Q: The target is an AraC family transcriptional regulator from Phyllobacteriaceae.

Target sequence: MALASLIAREIESDQPFHERHLDGLVDGFLTLLFDIRLEPERRRPALSEAQLRQAMAYIDAHCLETIRLSDLAGEVGLSETYFSHAFKAAAGVSPHRWVMQERVRRAQTLLREGDQPVSWVAAQCGFADQAHFSRVFRSVTGMTPGAWKREQ

Starting minibinder: MMSRKAKARLIRMMRNYFLAKGDEEAARYYAQALAGLDDGDSDDAIEDVRNDLYFSPDEDGRRLYNLVERAL

Computed backbone of the complex, before any changes:
């Protein structure tokens, strides 16, 4: 079962009747797995300052498009598994959050400089619909796009 | 807004997913986040879910990302 389908069912379901049984089995298996691991701690690569700047520049250049994590991680020579955690540790926010913040920054410029409708600004900044844009904008700035524009 | 119960389910499913993939480090991360829910600190884990879904190569990833965003 694809991860997306599984999670969609959980979000739409109030109380799946078999979830508790599955959890018990997985929790027990995970505990056993952790208990029998005798290998030394793995060393994880951290992003250097240069790698962080490179990743940020890539996001800023491509934030209005679909960004593949493989391309982003490859930009700095890391696996996808390590990249998101290393980026968050260095930047203070996830790559997803960084993309959203940059899109909002560009939206602020458009709202300040023009008379275009909020829906047009949302589309220009890579958002598929205005409702999602408004939620992200509020999450980043603390207010709706319309309210923010009026304060300019 | 997603309830605490719904957040716990989502984090638990991410743990199960990575365990099935053999990614023990990611599975351990989400297991620890799930255990910490009683301390009320789930927002970092939910943002990590958003990140993982946003960048998912799965053709269902966009649909699921949008569903999670509407629930949050």
């Amino acid at each position: 079962m694809a991860l997306a389908s599984l999670i969609a069912r959980e979000i739409e379901s109030d109380q799946p009747f078999h979830e508790r049984h599955l959890d018990g089995l997985v929790d027990g298996f995970l505990t056993l797995l952790f208990d029998i691991r005798l290998e030394p701690e793995r060393r994880r690569p951290a992003l250097s300052e240069a790698q962080l700047r490179q990743a940020m520049a890539y996001i800023d250049a491509h934030c209005l498009e679909t960004i593949r994590l493989s391309d982003l991680a490859g930009e700095v020579g890391l696996s996808e598994t390590y990249f998101s955690h290393a980026f968050k540790a260095a930047a203070g926010v996830s790559p997803h959050r960084w993309v959203m913040q940059e899109r909002v920054r560009r939206a602020q410029t458009l709202l300040r400089e023009g008379d275009q409708p909020v829906s047009w600004v949302a589309a220009q900044c890579g958002f598929a619909d205005q409702a999602h844009f408004s939620r992200v904008f509020r999450s980043v700035t603390g207010m709706t796009p319309g309210a923010w524009k009026r304060e300019q | 807004m997603m309830s605490r119960k719904a957040k716990a389910r989502l984090i638990r499913m991410m743990r199960n997913y990575f365990l099935a993939k053999g990614d023990e480090e990611a599975a351990r991360y989400y297991a620890q986040a799930l255990a910490g829910l009683d301390d009320g600190d789930s927002d970092d884990a939910i943002e990590d879910v958003r990140n993982d879904l946003y960048f998912s190569p799965d053709e269902d990833g966009r649909r699921l990302y949008n569903l999670v965003e509407r629930a949050l």

A: All the structures and binding outcomes here are computational predictions, and none has been measured.

Q: What does E69D do in the binder's fourth helix?

A: It ranks worse than the starting design. Glu69 hydrogen-bonds to the target's His132, whereas the Asp69 variant has no reliably modelled pose. Aspartate keeps the charge but is one carbon shorter, so it may struggle to reach that histidine.

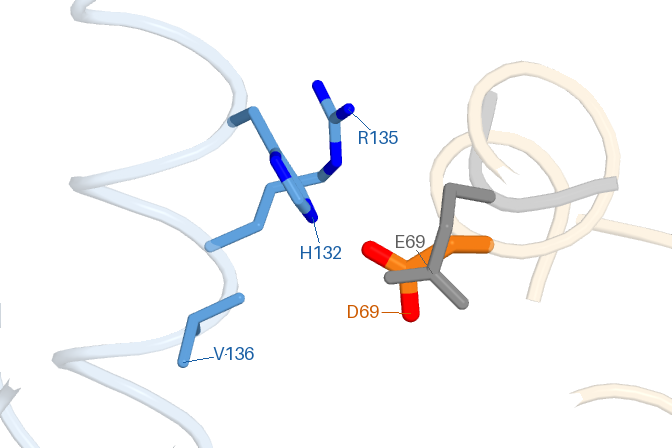
E69D overlaid on the earlier design's pose near His132, Arg135 and Val136, with the old side chain gray, the new one orange and the target's residues blue. The close-ups each come from a single predicted structure, whose polar contacts are dashed; the text goes by what most predictions agree on, which may be fewer bonds.

Q: How about K5V, in the first helix?

A: Predicted affinity is essentially unchanged. Neither lysine nor valine holds a steady contact with the target, which probably explains the tolerance. The binder's Arg9 gains a hydrogen bond to the backbone of the target's Glu10, but the starting design stays in place.

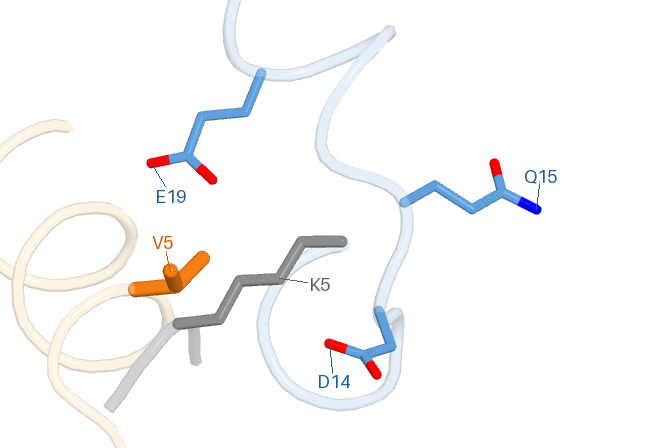
K5V with the target's Asp14, Gln15 and Glu19.

Q: And N51Q, in the third helix?

A: This swap is predicted to diminish binding. Asn51 hydrogen-bonds to the target's Ser84 and the backbone of His96, while resting against Ser94 and His96. With glutamine, the binder's placement becomes uncertain. The amide is still there, but an extra carbon may push it out of register with those partners.

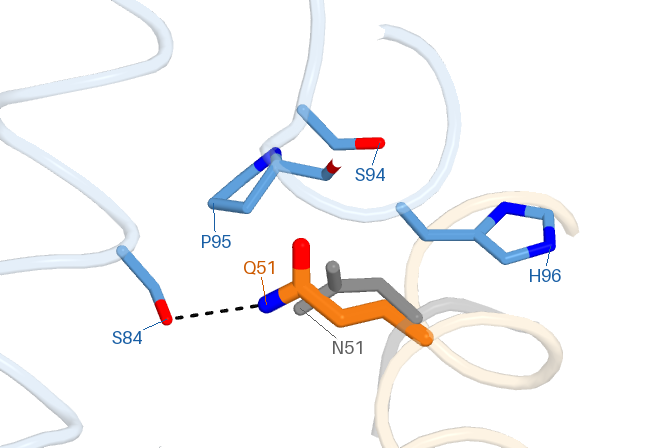
N51Q beside the target's Ser84, Ser94, Pro95 and His96.

Q: What happens with P57E, in the loop after that helix?

A: Predicted affinity increases, making this the best design so far. Pro57 has no consistent target contact, and Glu57 only grazes the target's Arg68 and Ser70. Elsewhere, the binder's Leu19 now packs against the target's Phe29, Glu47 against Ser94, and Arg9 bonds to the Glu10 backbone, while the binder's Arg28 leaves Phe34. A negative charge near an arginine could help, as could a more flexible loop, but such light contact doesn't settle the cause.

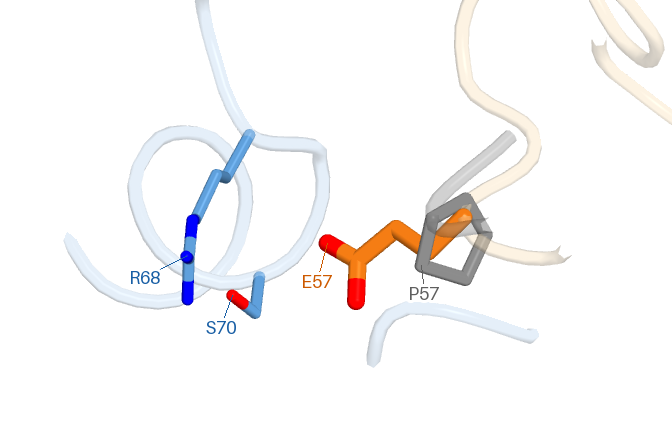
P57E near the target's Arg68 and Ser70.

Q: With Glu57 carried forward, how does F55W fare in the third helix?

A: It ranks worse. Phe55 sits against a largely nonpolar target patch of Ile67, Leu69, Pro95 and His96. Tryptophan reaches Arg68 and Val99 as well but gives up His96, and the recently gained packing by the binder's Leu19 and Glu47 disappears. The larger ring may sit less well here, despite reaching further.

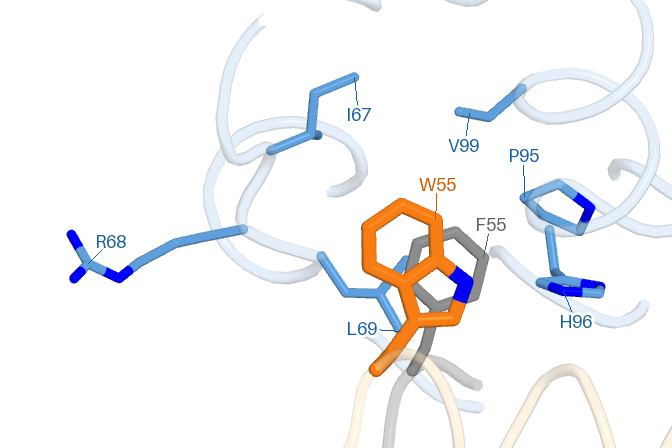
F55W among the target's Ile67, Arg68, Leu69, Pro95, His96 and Val99.

Q: What about E47D, earlier in the same helix?

A: It ranks about level with the best design so far and isn't kept. Glu47 forms a salt bridge with the target's Lys88, packs against Ser94 and hydrogen-bonds to both its side chain and backbone. Aspartate retains the salt bridge and the side-chain bond, which appear to be enough. The binder's Glu57 also comes near the target's like-charged Glu80, with no evident net cost.

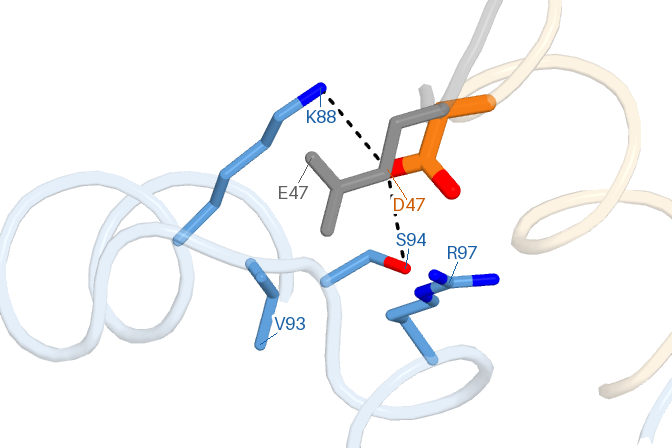
E47D with the target's Lys88, Val93, Ser94 and Arg97.

Q: What does N51L do?

A: Predicted affinity is far lower, and no dependable pose emerges. Leucine is close to asparagine in size but cannot hydrogen-bond to the target's Ser84 or His96 backbone. Together with the glutamine result, this suggests the position needs both a polar group and the right length.

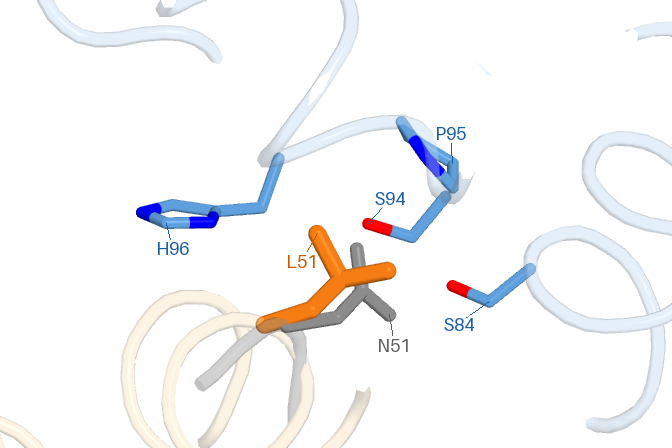
N51L overlaid on the earlier design's pose, by the target's Ser84, Ser94, Pro95 and His96.

Q: And Y54H, one helical turn further along?

A: The variant is predicted to bind much worse. Tyr54 lies against the target's His96 and Met100 and hydrogen-bonds to Arg103. The histidine version cannot be placed with confidence. Its smaller, more polar ring probably covers less of that surface and falls short of the arginine.

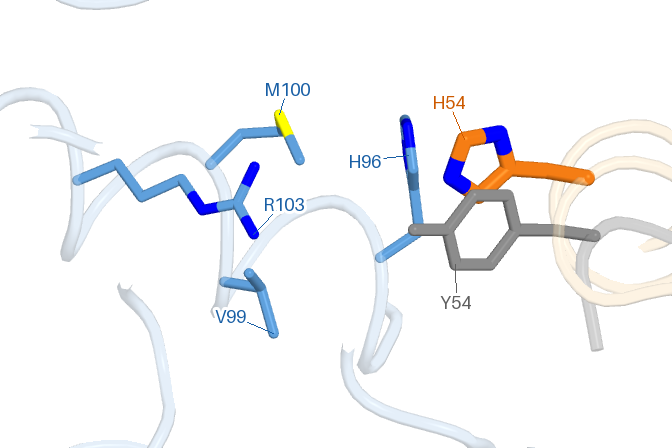
Y54H near the target's His96, Val99, Met100 and Arg103.

Q: How does E47Y turn out?

A: It ranks far worse, with no trustworthy model of the complex. Tyrosine removes the charge that pairs with the target's Lys88 and brings a bulky ring to the spot beside Ser94. Since aspartate is tolerated, a carboxylate seems to matter more here than exact length.

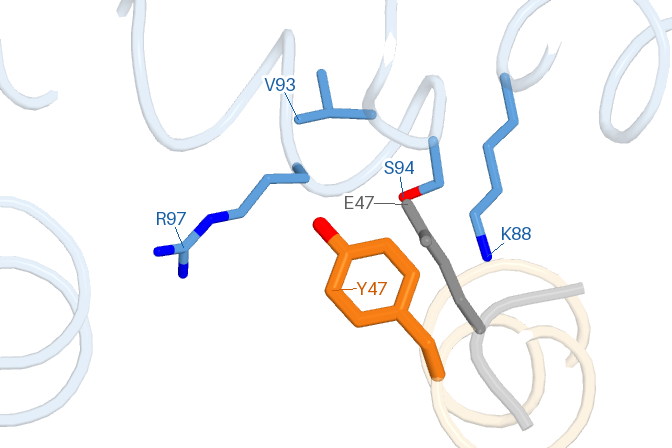
E47Y with the target's Lys88, Val93, Ser94 and Arg97.

Q: What about Y54N?

A: Predicted affinity decreases sharply, and the pose is again uncertain. Asparagine can form hydrogen bonds, but it lacks tyrosine's reach toward the target's Arg103 and its broad face for His96 and Met100. Both replacements at this position point to a need for that long aromatic side chain.

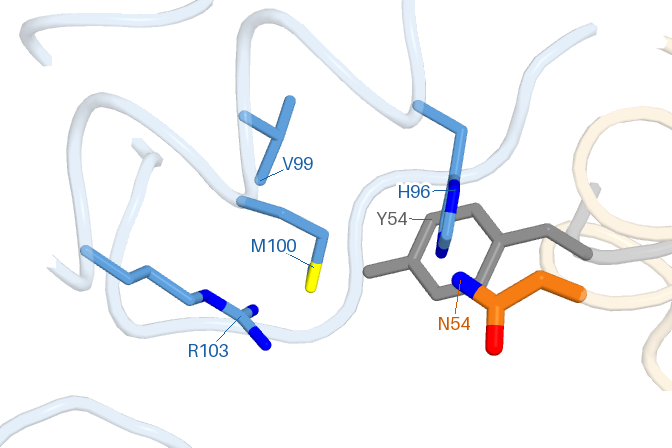
Y54N beside the target's His96, Val99, Met100 and Arg103.

Q: In the fourth helix, what does L64N do?

A: It is predicted to diminish binding. Leu64 touches the target in the starting design but has no stable contact in the best design so far. Asn64 meets the target's Ala4, while the binder's Arg15 loses its packing on Val26 and Glu47 its packing on Ser94. Asparagine favors helices less than leucine does, so the cost may lie in the binder's own structure.

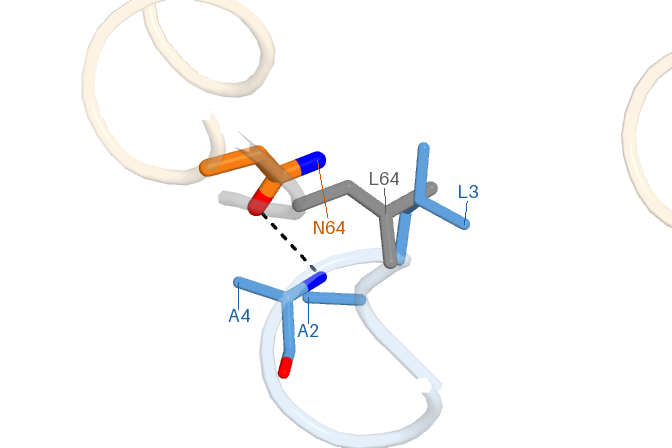
L64N near the target's Ala2, Leu3 and Ala4, with the old binder overlaid on the new pose.

Q: And R28V, in the second helix?

A: This variant ranks worse. Arg28 at this stage leans on the target's Leu38, whereas valine meets Leu30 and Phe34, and the binder's Arg9 loses its bond to the Glu10 backbone. Valine looks well matched to those nonpolar partners, so the contacts give no clear explanation. Its low helix propensity may contribute.

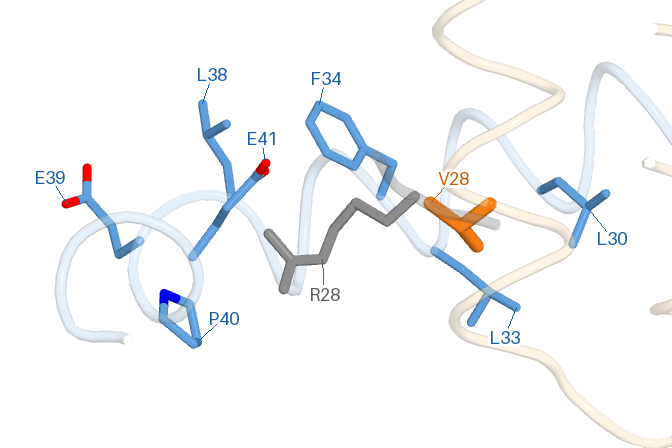
R28V with target residues including Leu30, Phe34 and Leu38.

Q: Back in the third helix, what comes of R50Q?

A: It is predicted to boost binding greatly and becomes the best design so far. Arg50 only brushes the target's His96, while Gln50 packs against it. The binder's Arg15 and Leu19 lose their packing on the target's Val26 and Phe29, yet the design still comes out well ahead. A shorter, neutral side chain may settle more easily on the histidine, and it removes positive charge from a region where the target carries Arg97 and Arg103.

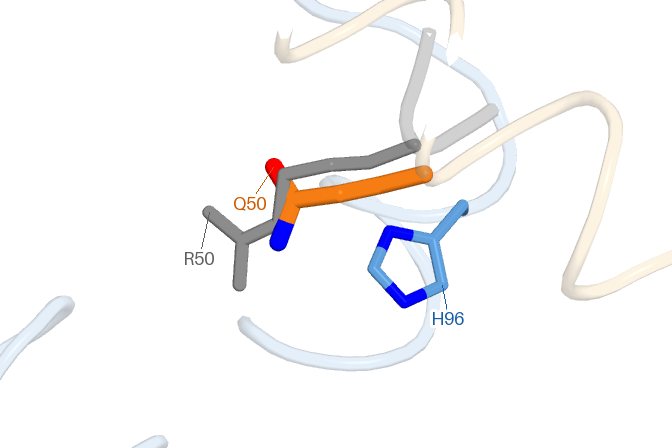
R50Q next to the target's His96.

Q: Now that Gln50 and Glu57 are both in place, what does E69D do?

A: This time predicted affinity holds about steady, and the swap isn't adopted. Glu69 packs on and hydrogen-bonds to the target's His132, and its backbone bonds to Arg135. Asp69 trades those bonds for a salt bridge and packing with Arg135, still touching His132, while the binder's Arg12 stops packing on the target's Asp23. The new pairing may offset the losses. The same swap ranks worse in the starting design, so its effect evidently depends on the rest of the binder.

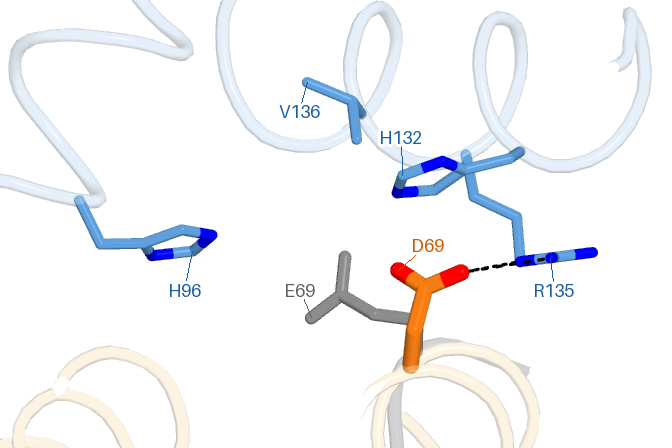
E69D with the target's His96, His132, Arg135 and Val136.

Q: How does F55Y compare?

A: It is predicted to bind far worse. Tyrosine keeps the target's Leu69, Pro95 and His96 but loses Ile67. The binder's Gln50 also comes off His96, Tyr54 loses its bond to Arg103, and Glu69 exchanges its His132 bond for a salt bridge with Arg135. The added hydroxyl probably fits this nonpolar patch poorly and disturbs the neighboring contacts.

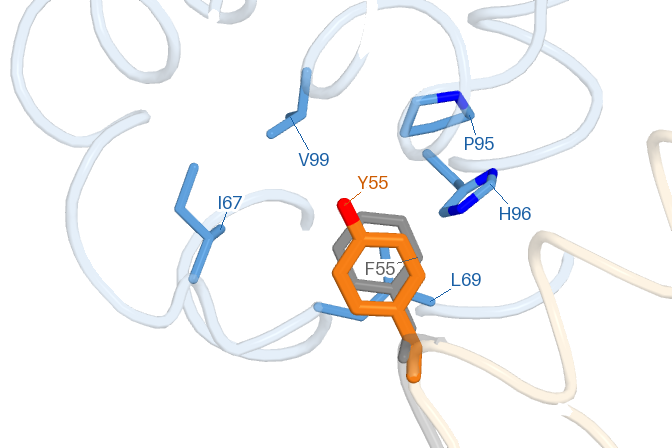
F55Y among the target's Ile67, Leu69, Pro95, His96 and Val99.

Q: What about R70Y, near the end of the fourth helix?

A: Predicted affinity is lower. Arginine and tyrosine both make only glancing contact with the target's Arg135. The binder's Glu69 loses its backbone bond to that residue, while its Met13, Arg15 and Asp60 gain packing on the target's Ile11, Val26 and Ala4. The lost bond may matter, but these mixed changes leave the reason open.

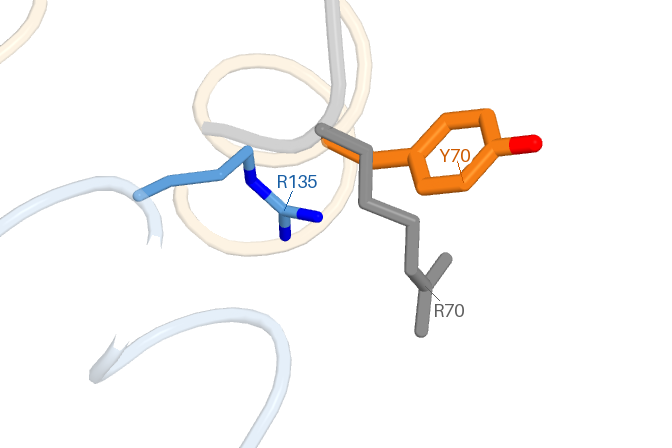
R70Y near the target's Arg135.

Q: And F55L?

A: It ranks much worse, with no convincing pose. Leucine is hydrophobic, but it lacks the flat ring that Phe55 lays across the target's Ile67, Leu69, Pro95 and His96. With tryptophan and tyrosine also behind, the patch seems to select for phenylalanine's particular size and shape.

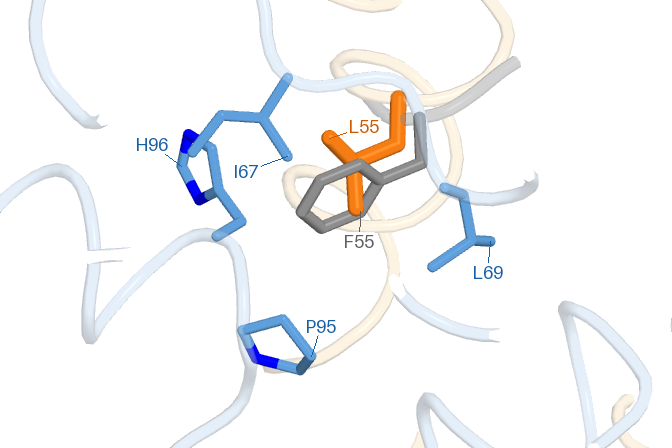
F55L with the target's Ile67, Leu69, Pro95 and His96.

Q: What does M14A do in the first helix?

A: Predicted affinity is higher, so this is now the best design so far. Neither methionine nor alanine makes lasting contact with the target. The pose shifts, and the binder's Tyr29 stops packing on the target's His85. The benefit is presumably indirect: a small, helix-favoring residue might let the binder's helices settle differently, though the contacts don't establish that.

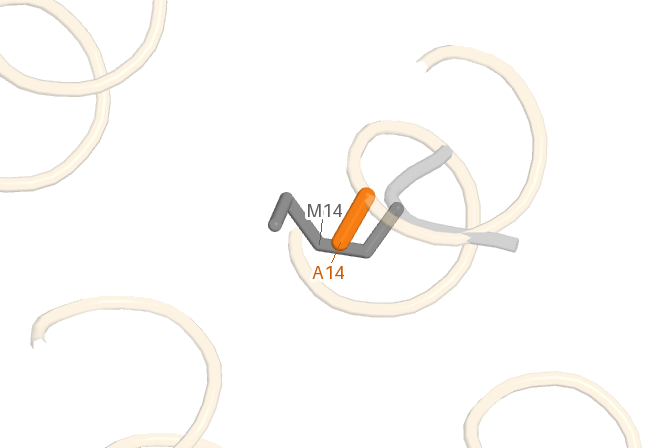
M14A, with no target residue close enough to be drawn.

Q: On top of Ala14, how does E69R fare?

A: It is predicted to bind worse. Arg69 makes a salt bridge with the target's Asp129 and still packs on His132, but it loses glutamate's hydrogen bonds to His132 and Arg135. It also puts a positive charge close to Arg135. That repulsion and the lost bonds plausibly outweigh the new salt bridge.

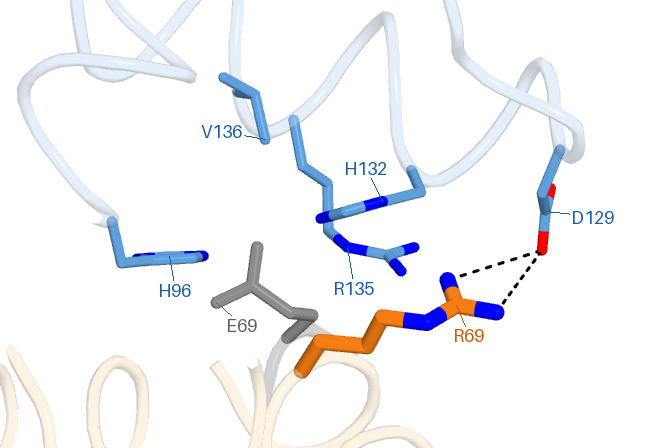
E69R with the target's His96, Asp129, His132, Arg135 and Val136.

Q: Which design is best overall?

A: The one carrying P57E, R50Q and M14A. It ranks far better than the start, and its interface is modelled with confidence.

Final sequence: MMSRKAKARLIRMARNYFLAKGDEEAARYYAQALAGLDDGDSDDAIEDVQNDLYFSEDEDGRRLYNLVERAL

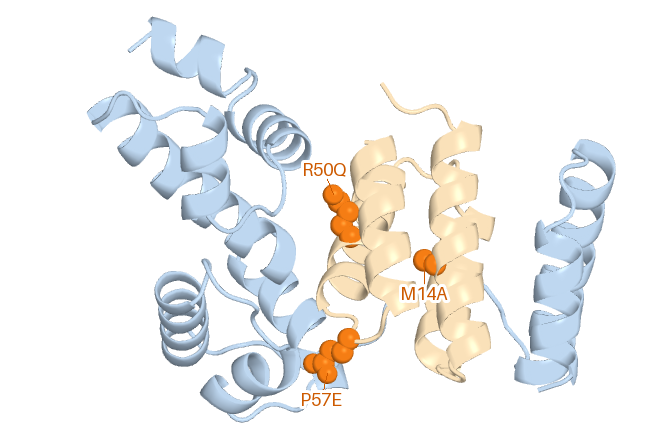
The whole final complex, with the target pale blue, the binder pale orange and the side chains that differ from the start as orange spheres.

Q: So what does this target want from a binder?

A: The predictions favor an interface centered on the binder's third helix, around the target's His96. They call for asparagine at 51 to bond with the target's Ser84 and His96 backbone, tyrosine at 54 to cover Met100 and reach Arg103, and phenylalanine at 55 for the Ile67, Leu69 and Pro95 patch. Position 47 suits either acidic residue, facing the target's Lys88 and Ser94, and neutral glutamine is much preferred to arginine at 50.

Around that core, the models favor an acidic residue at 69, near the target's His132 and Arg135, with glutamate the safer choice. Glutamate at 57 and alanine at 14 help despite little or no direct contact. The final model also pairs the binder's Arg12 and Arg15 with the target's Asp23 and Asp27, and its Asp44 and Asp48 with Lys88, though no swap tests these.

The predictions argue against even conservative swaps at 51, 54 and 55, a bulky uncharged ring at 47 and a positive charge at 69. They also disfavor valine at 28, asparagine at 64 and tyrosine at 70, each of which adds contacts somewhere yet lowers predicted affinity.